# Substitutions in a minibinder against a HIT family protein

The target was a HIT family protein from a Candidatus Parcubacteria bacterium.

Target sequence: MNQNDNNKETHDQDNIEANCLFCKVLRSETPSTKVYEDDETLAFLNIFPHTRGHMLIIPKNHHENIYSTPVETWCRMNITAQKITIAMKNALSADGVNLLMNNESSAGQVIFHTHIHIIPRYNDFTEEKYTYAENETDELAKELKEVL

Starting binder sequence: MSESIKELKKELKELFEKYLKQPDSLYEAIEAIGLETLAFINFYVKEKGKDLEELKKEFVEMFDDLIEILEEKGLKGVEKHAKKVKEYIKKLN

In silico complex, binder last:
Amino acid sequence: MNQNDNNKETHDQDNIEANCLFCKVLRSETPSTKVYEDDETLAFLNIFPHTRGHMLIIPKNHHENIYSTPVETWCRMNITAQKITIAMKNALSADGVNLLMNNESSAGQVIFHTHIHIIPRYNDFTEEKYTYAENETDELAKELKEVL
Amino acid sequence: MSESIKELKKELKELFEKYLKQPDSLYEAIEAIGLETLAFINFYVKEKGKDLEELKKEFVEMFDDLIEILEEKGLKGVEKHAKKVKEYIKKLN
Repeated sequence: MNQNDNNKETHDQDNIEANCLFCKVLRSETPSTKVYEDDETLAFLNIFPHTRGHMLIIPKNHHENIYSTPVETWCRMNITAQKITIAMKNALSADGVNLLMNNESSAGQVIFHTHIHIIPRYNDFTEEKYTYAENETDELAKELKEVL
Repeated sequence: MSESIKELKKELKELFEKYLKQPDSLYEAIEAIGLETLAFINFYVKEKGKDLEELKKEFVEMFDDLIEILEEKGLKGVEKHAKKVKEYIKKLN
């Protein structure tokens, strides 16, 4: 057991999962390349992407998946998703963009914090997953932020 | 320190084993394992001043174990993905 067994969580932290990976990203406990942030949402680069520029959009409040996500939060995530999608066209010259969400394990969800994948596509049609070069994520974030 | 590493490696191997029968979920599981590893390394280097290279070695060994299992099960797509996560960890500065 850790040494915090007698500490009580404050009521203000009811929606934050101590062990949630995306909550750790929000608390900066996991290195991440953040591209866009507002009061309710965060967009950051997937460091193990399908394609160059693959991003994740998460709410700042912890919700497991679409079934438990408040409608207002879902709407705010989609506003962010639209901004990100347009940025991929303008900054990365994406030829197309997928918006994808997995809900529950049978649909491929493993991290139980609501998230939308935004995946830019390019007409070169490679099937291999993209691998970033050193420092490339920082440079990519700068390009994207210029049009956000 | 070595006890904290042992505990995390055990938890991550259990997560991996939970999803071995669900190949579609195993991609996200590998990413989750990678992110937990990065969070742990960041904390211990930044907050405790621990040796980055020692931590990298420990978790690269863990990924080698996972990759071996993926090879034995013929899960080539996930194996390739796990190798990319391992290489990211090896390249941390």

All structures and outcomes below were computed rather than measured, and may not reflect real binding.

## L38P/V85Q

Binder Leu38, in helix 2, grazed target Thr30, Pro31 and Ile47, while Val85, in helix 4, packed against target Phe48. With L38P/V85Q introduced, the predicted complex was much weaker than the starting one. No reliable pose emerged. Proline may have distorted the helix, or polar glutamine may have suited the aromatic ring poorly.

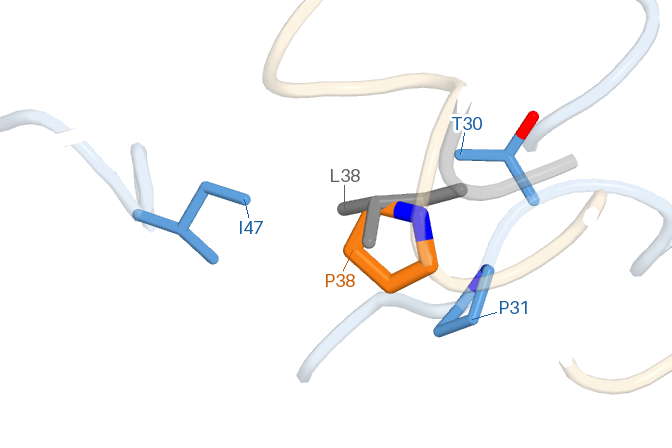
L38P overlaid on the earlier pose near Thr30, Pro31 and Ile47, with the old side chain gray, the new one orange and target residues blue. Only one of the repeated predictions is pictured each time, with dashes for its possible hydrogen bonds; the description keeps to bonds found in a majority of the models.

## E36L

Binder Glu36, in helix 2, lay against target Leu21 and formed a salt bridge with target Lys24. The E36L mutant, built from the starting design, was predicted to be a far weaker binder. It could not be placed confidently. Leucine cannot pair with lysine, so the lost salt bridge was the likely cause.

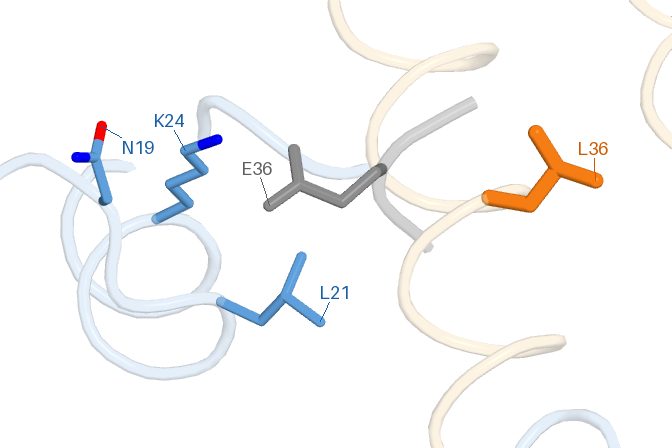
E36L overlaid on the earlier pose near target Asn19, Leu21 and Lys24.

## E31L/L35Y/L38T/V85I

Binder Glu31 and Val85 flanked target Phe48, Leu35 contacted target Leu21 and Ile47, and Leu38 sat at the margin. In this mutant, modelled binding was weaker than in the starting design. Leu31 and Ile85 still met Phe48, Tyr35 additionally reached target Thr30, and Thr38 lost the faint contact with Ile47. These small shifts did not explain the decline.

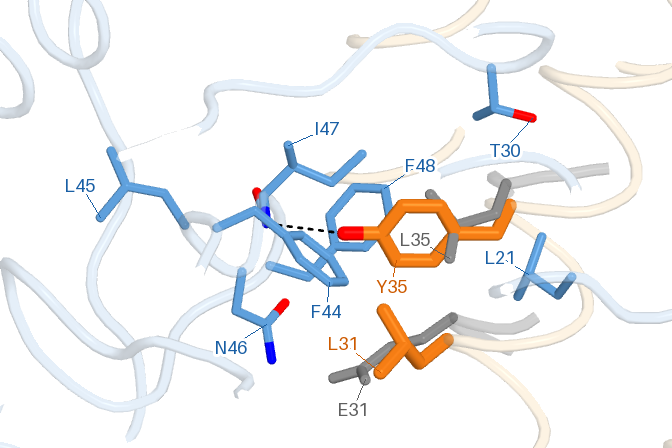
L35Y and E31L near target Leu21, Thr30, Ile47 and Phe48.

## D24N/L35M

In helix 2, binder Asp24 had no steady partner, and Leu35 rested on target Leu21 and Ile47. Introducing D24N/L35M tightened the predicted complex, and both substitutions were carried forward. Asn24 hydrogen-bonded to the backbone of target Ser106, and Met35 packed against target Leu21 and Phe22. Binder Asn93 also gained a hydrogen bond to target Glu134. Either the new polar contacts or a closer fit by flexible methionine could have helped.

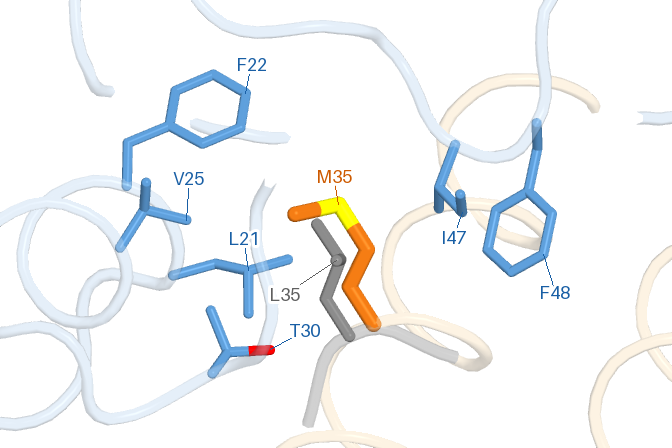
L35M near target Leu21, Phe22 and Ile47.

## S25T/A39H/K84W/V85W

Binder Ser25 and Lys84 hydrogen-bonded to the backbones of target Ser105 and Lys129, respectively. Ala39 touched target Thr30, and Val85 touched Phe48. Built from the best design so far, this mutant was expected to bind much more weakly. Its position on the target was uncertain. All four side chains grew, which suggested crowding.

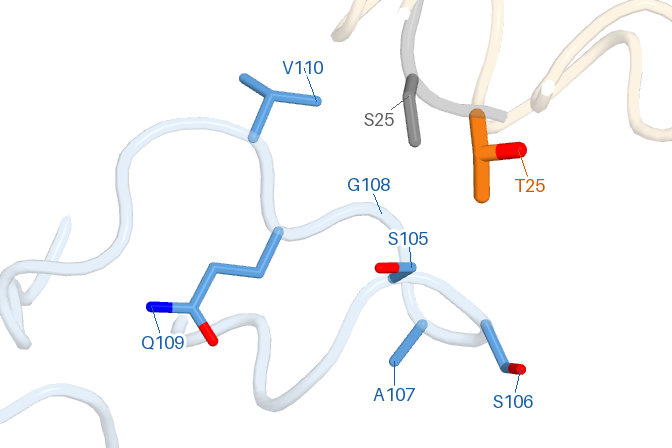
S25T beside target residues Ser105 to Val110.

## E28D/M35F/K84R/V85A

Binder Glu28, in helix 2, packed against target Gln109 and Val110 and hydrogen-bonded to the backbone of Val110 and Ile111. Met35 contacted target Leu21 and Phe22, Lys84 met Lys129, and Val85 met Phe48. In this mutant, computed binding was far weaker than in the best design so far, with no dependable pose. The shorter aspartate or the rigid phenylalanine may have fitted poorly, but neither was tested alone.

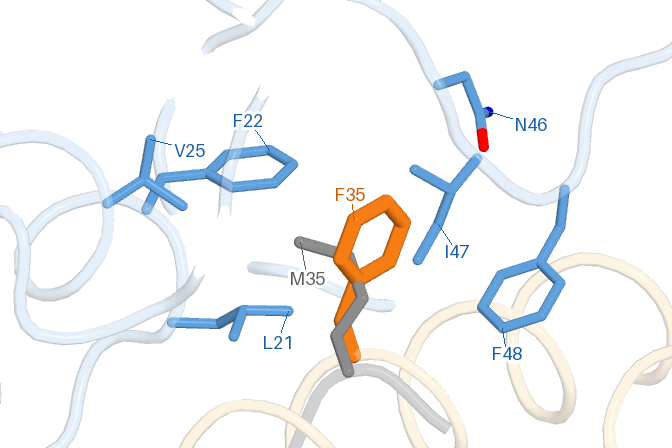
M35F near target Leu21, Phe22, Ile47 and Phe48.

## E28N/Y88F

Binder Glu28 held the backbone of target Val110 and Ile111, and Tyr88, in helix 4, lay against target Ile47 and Phe48. With E28N/Y88F introduced, the predicted complex was about as tight as before, and the pair was not retained. Asn28 bonded instead to the backbone of target Gly108, as did binder Ser25, while Phe88 preserved the ring packing. Binder Lys80 gained a salt bridge with target Glu128, and Asn93 lost its hydrogen bond. Gains and losses apparently balanced.

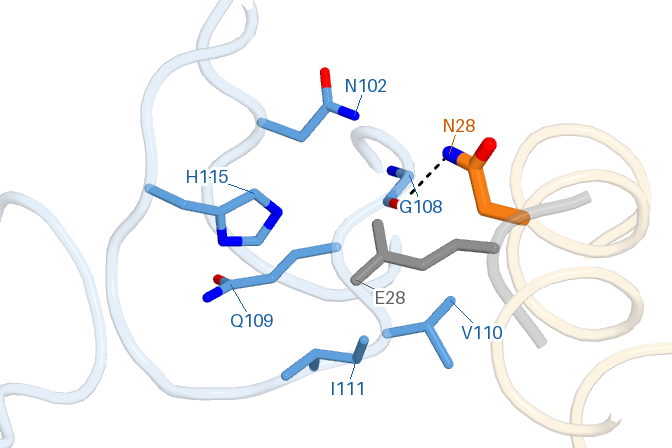
E28N near target Gly108, Gln109, Val110 and Ile111.

## E28L/E31H/K84E/Y88D

Binder Glu28 and Lys84 supplied hydrogen bonds to the target backbone, while Glu31 and Tyr88 bordered target Phe48. Derived from the best design so far, this mutant was a much weaker binder in the prediction. No convincing arrangement was found. Plausible causes included leucine's inability to form side-chain hydrogen bonds and the charged Asp88 beside a hydrophobic patch.

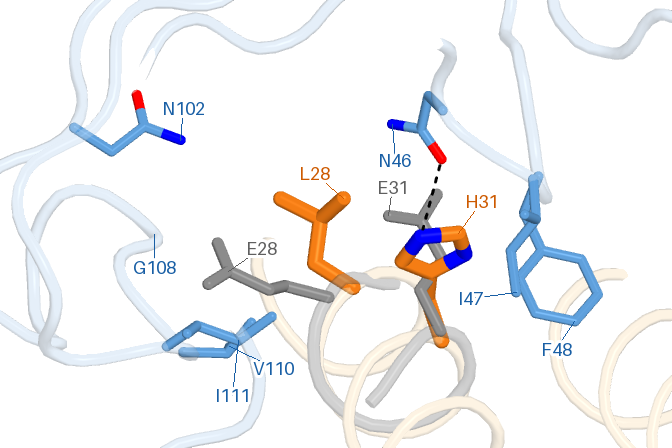
E28L and E31H near target Phe48, Gly108, Val110 and Ile111.

## S25I/A32S/A39I/Y88F

Binder Ser25 bonded to target Ser105, Ala32 touched Ile111, Ala39 touched Thr30, and Tyr88 covered Ile47 and Phe48. In this mutant, expected binding fell far below that of the best design so far, and the pose was unresolved. Because Y88F had been tolerated alongside E28N, the bulky isoleucines or the polar Ser32 were likelier causes.

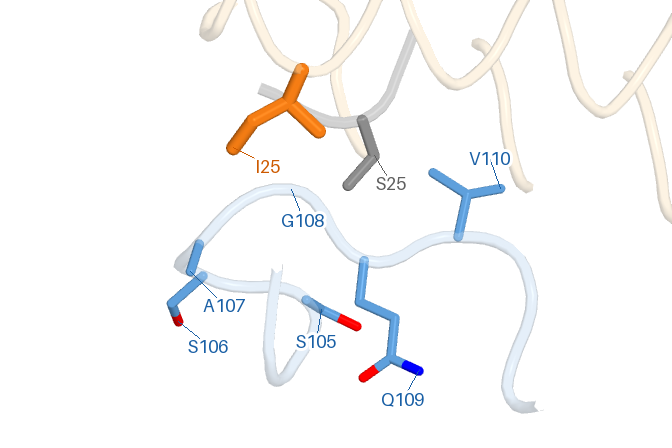
S25I beside target residues Ser105 to Val110.

## S25A

Binder Ser25, early in helix 2, hydrogen-bonded to the backbone of target Ser105. When S25A was introduced, the modelled complex was tighter, and this mutant became the best design so far. Ala25 gave up the hydrogen bond and packed against target Gly108. A small, helix-favoring side chain probably suited this close approach to the loop.

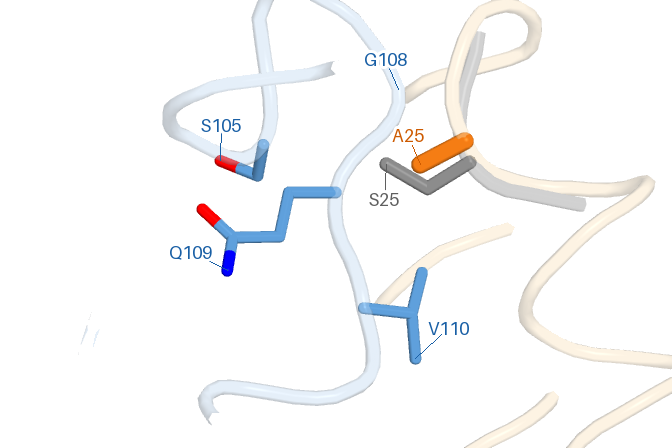
S25A near target Ser105, Gly108, Gln109 and Val110.

## S4D/A39S

Binder Ser4, in helix 1, had no lasting target contact, and Ala39 rested on target Thr30. Built on the S25A design, this mutant was predicted to be the stronger binder, and both substitutions were kept. Asp4 likewise had no steady partner, whereas Ser39 retained the packing and added a hydrogen bond to Thr30. That bond was a plausible reason, although an indirect effect of Asp4 remained possible.

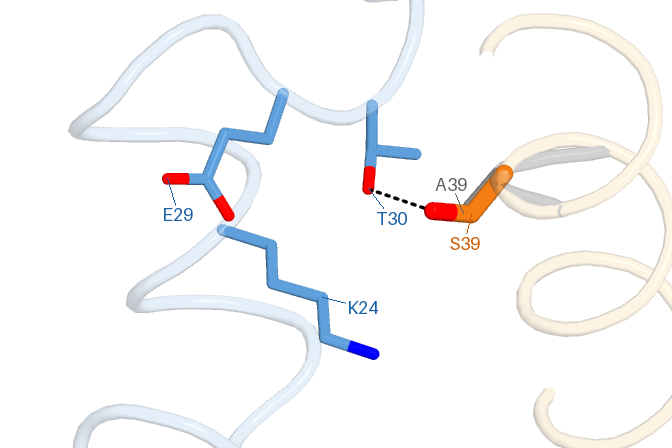
A39S near target Lys24, Glu29 and Thr30.

## Q22M/A29M/E31D/N42M

Binder Gln22, in a loop, brushed target Ser105. Along helix 2, Ala29 contacted target Val110, Glu31 contacted Phe48, and Asn42 contacted Pro31. In this mutant, computed binding was stronger than in the best design so far, and all four substitutions were adopted.

Met22 packed against Ser105, Met42 spread over target Glu29, Thr30 and Pro31, Asp31 stayed on Phe48, and Met29 only skimmed Val110. Binder Leu38 shifted from Phe48 to Pro31, and Ser39 lost its bond to Thr30. Broader packing at the interface edges may have outweighed the losses.

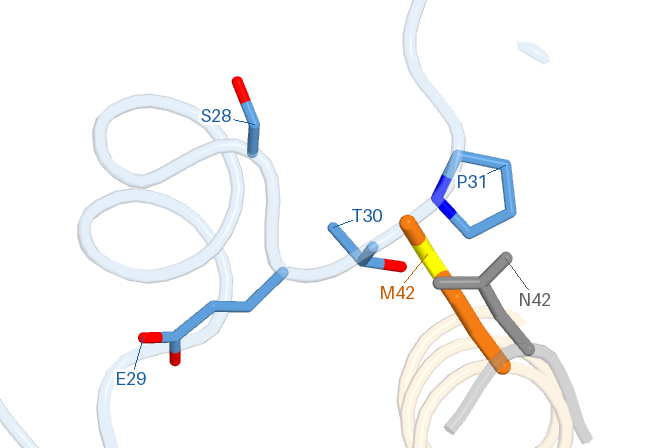
N42M beside target Ser28, Glu29, Thr30 and Pro31.

## M29Q

Binder Met29 made only slight contact with target Val110. Introducing M29Q made the predicted complex much weaker, so methionine was kept. Gln29 did pack against Val110, and the contacts therefore did not explain the drop. A polar amide may have suited this hydrophobic neighbor less than alanine or methionine had.

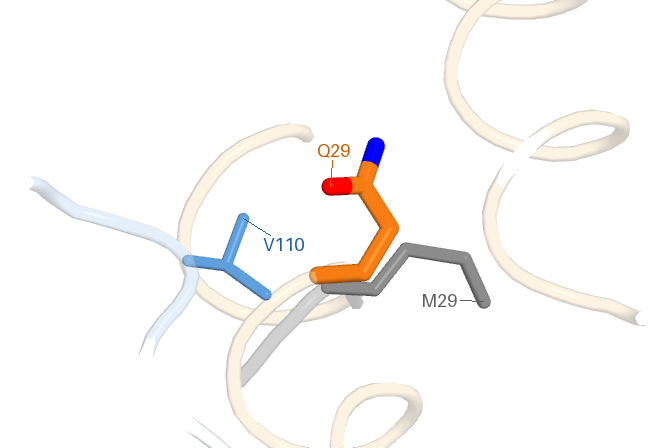
M29Q beside target Val110.

## A25E/D31E

Binder Ala25 sat against target Gly108, and Asp31 against target Phe48. Made from the best design so far, this mutant was expected to be a far weaker binder. Both contacts persisted, Glu31 added a salt bridge with target Lys129, and binder Met29 packed against Val110. However, binder Met22, Asn24 and Glu28 lost contacts with target Ser105, Ser106 and Gln109, respectively. Since earlier designs had tolerated Glu31, the larger, charged Glu25 probably disturbed the fit along this stretch.

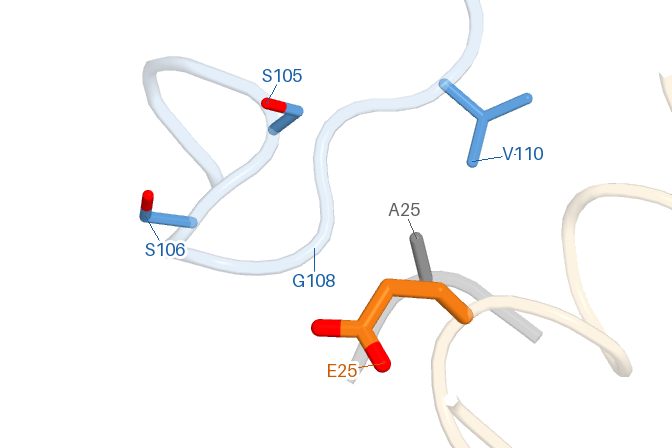
A25E near target Ser105, Ser106, Gly108 and Val110.

## L15I/D31L/K84R/V85L

Binder Leu15, in helix 1, grazed target Val110, Asp31 and Val85 flanked Phe48, and Lys84 bonded to the Lys129 backbone. In this mutant, modelled binding was much weaker than in the best design so far.

Ile15 and Leu85 kept similar contacts, while Leu31 moved to target Phe22, Asn46 and Ile111. Arg84 packed against Phe48 and Lys129 and bonded to the backbones of target Pro49 and Tyr130, and binder Tyr27 reached target His50. The added contacts did not account for the result, though they may have reflected an unfavorable rearrangement.

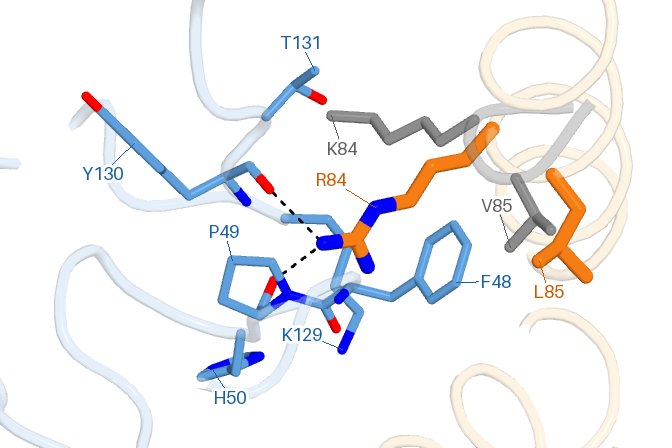
K84R and V85L near target Phe48, Pro49, Lys129 and Tyr130.

## Overall best design

The best design carried S4D/Q22M/D24N/S25A/A29M/E31D/L35M/A39S/N42M. It had a confidently modelled interface and was predicted to bind far better than the starting design.

Final binder sequence: MSEDIKELKKELKELFEKYLKMPNALYEMIDAIGMETLSFIMFYVKEKGKDLEELKKEFVEMFDDLIEILEEKGLKGVEKHAKKVKEYIKKLN

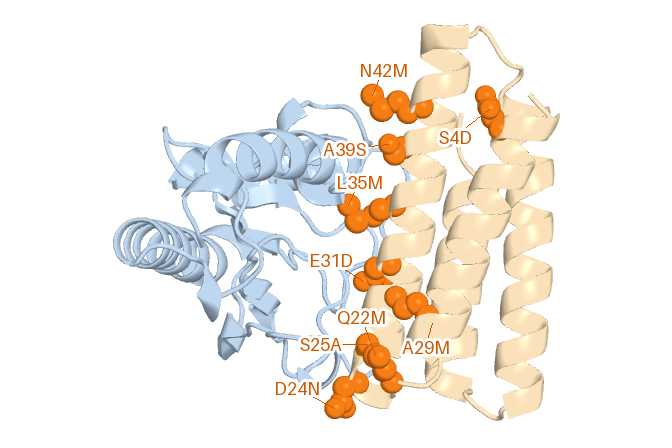
The final complex, with the target pale blue, the binder pale orange and side chains that differ from the start as orange spheres.

## What the predictions favored

Binder helices 2 and 4 carried most of the interface. Single substitutions gave the clearest preferences: glutamate over leucine at binder position 36, opposite target Lys24; alanine over serine at 25, against Gly108; and methionine over glutamine at 29, near Val110.

Combined substitutions supported more tentative preferences. Along target Ser105 to Ile111, the predictions favored binder Met22, Asn24, a small Ala32 and a hydrogen-bonding residue at 28, either glutamate or asparagine. Flexible Met35 suited target Leu21 and Phe22, while small Ser39 and long Met42 suited target Glu29 to Pro31. Target Phe48 was best surrounded by an acidic residue at binder position 31, Val85 and an aromatic ring at 88, with Lys84 bonding to the nearby Lys129 backbone.

Larger residues at binder positions 25 and 39, aromatics at 35, proline at 38 and any replacement of Lys84 or Val85 appeared only in mutants with weaker predicted binding. None was tested alone, but the predictions favored avoiding them.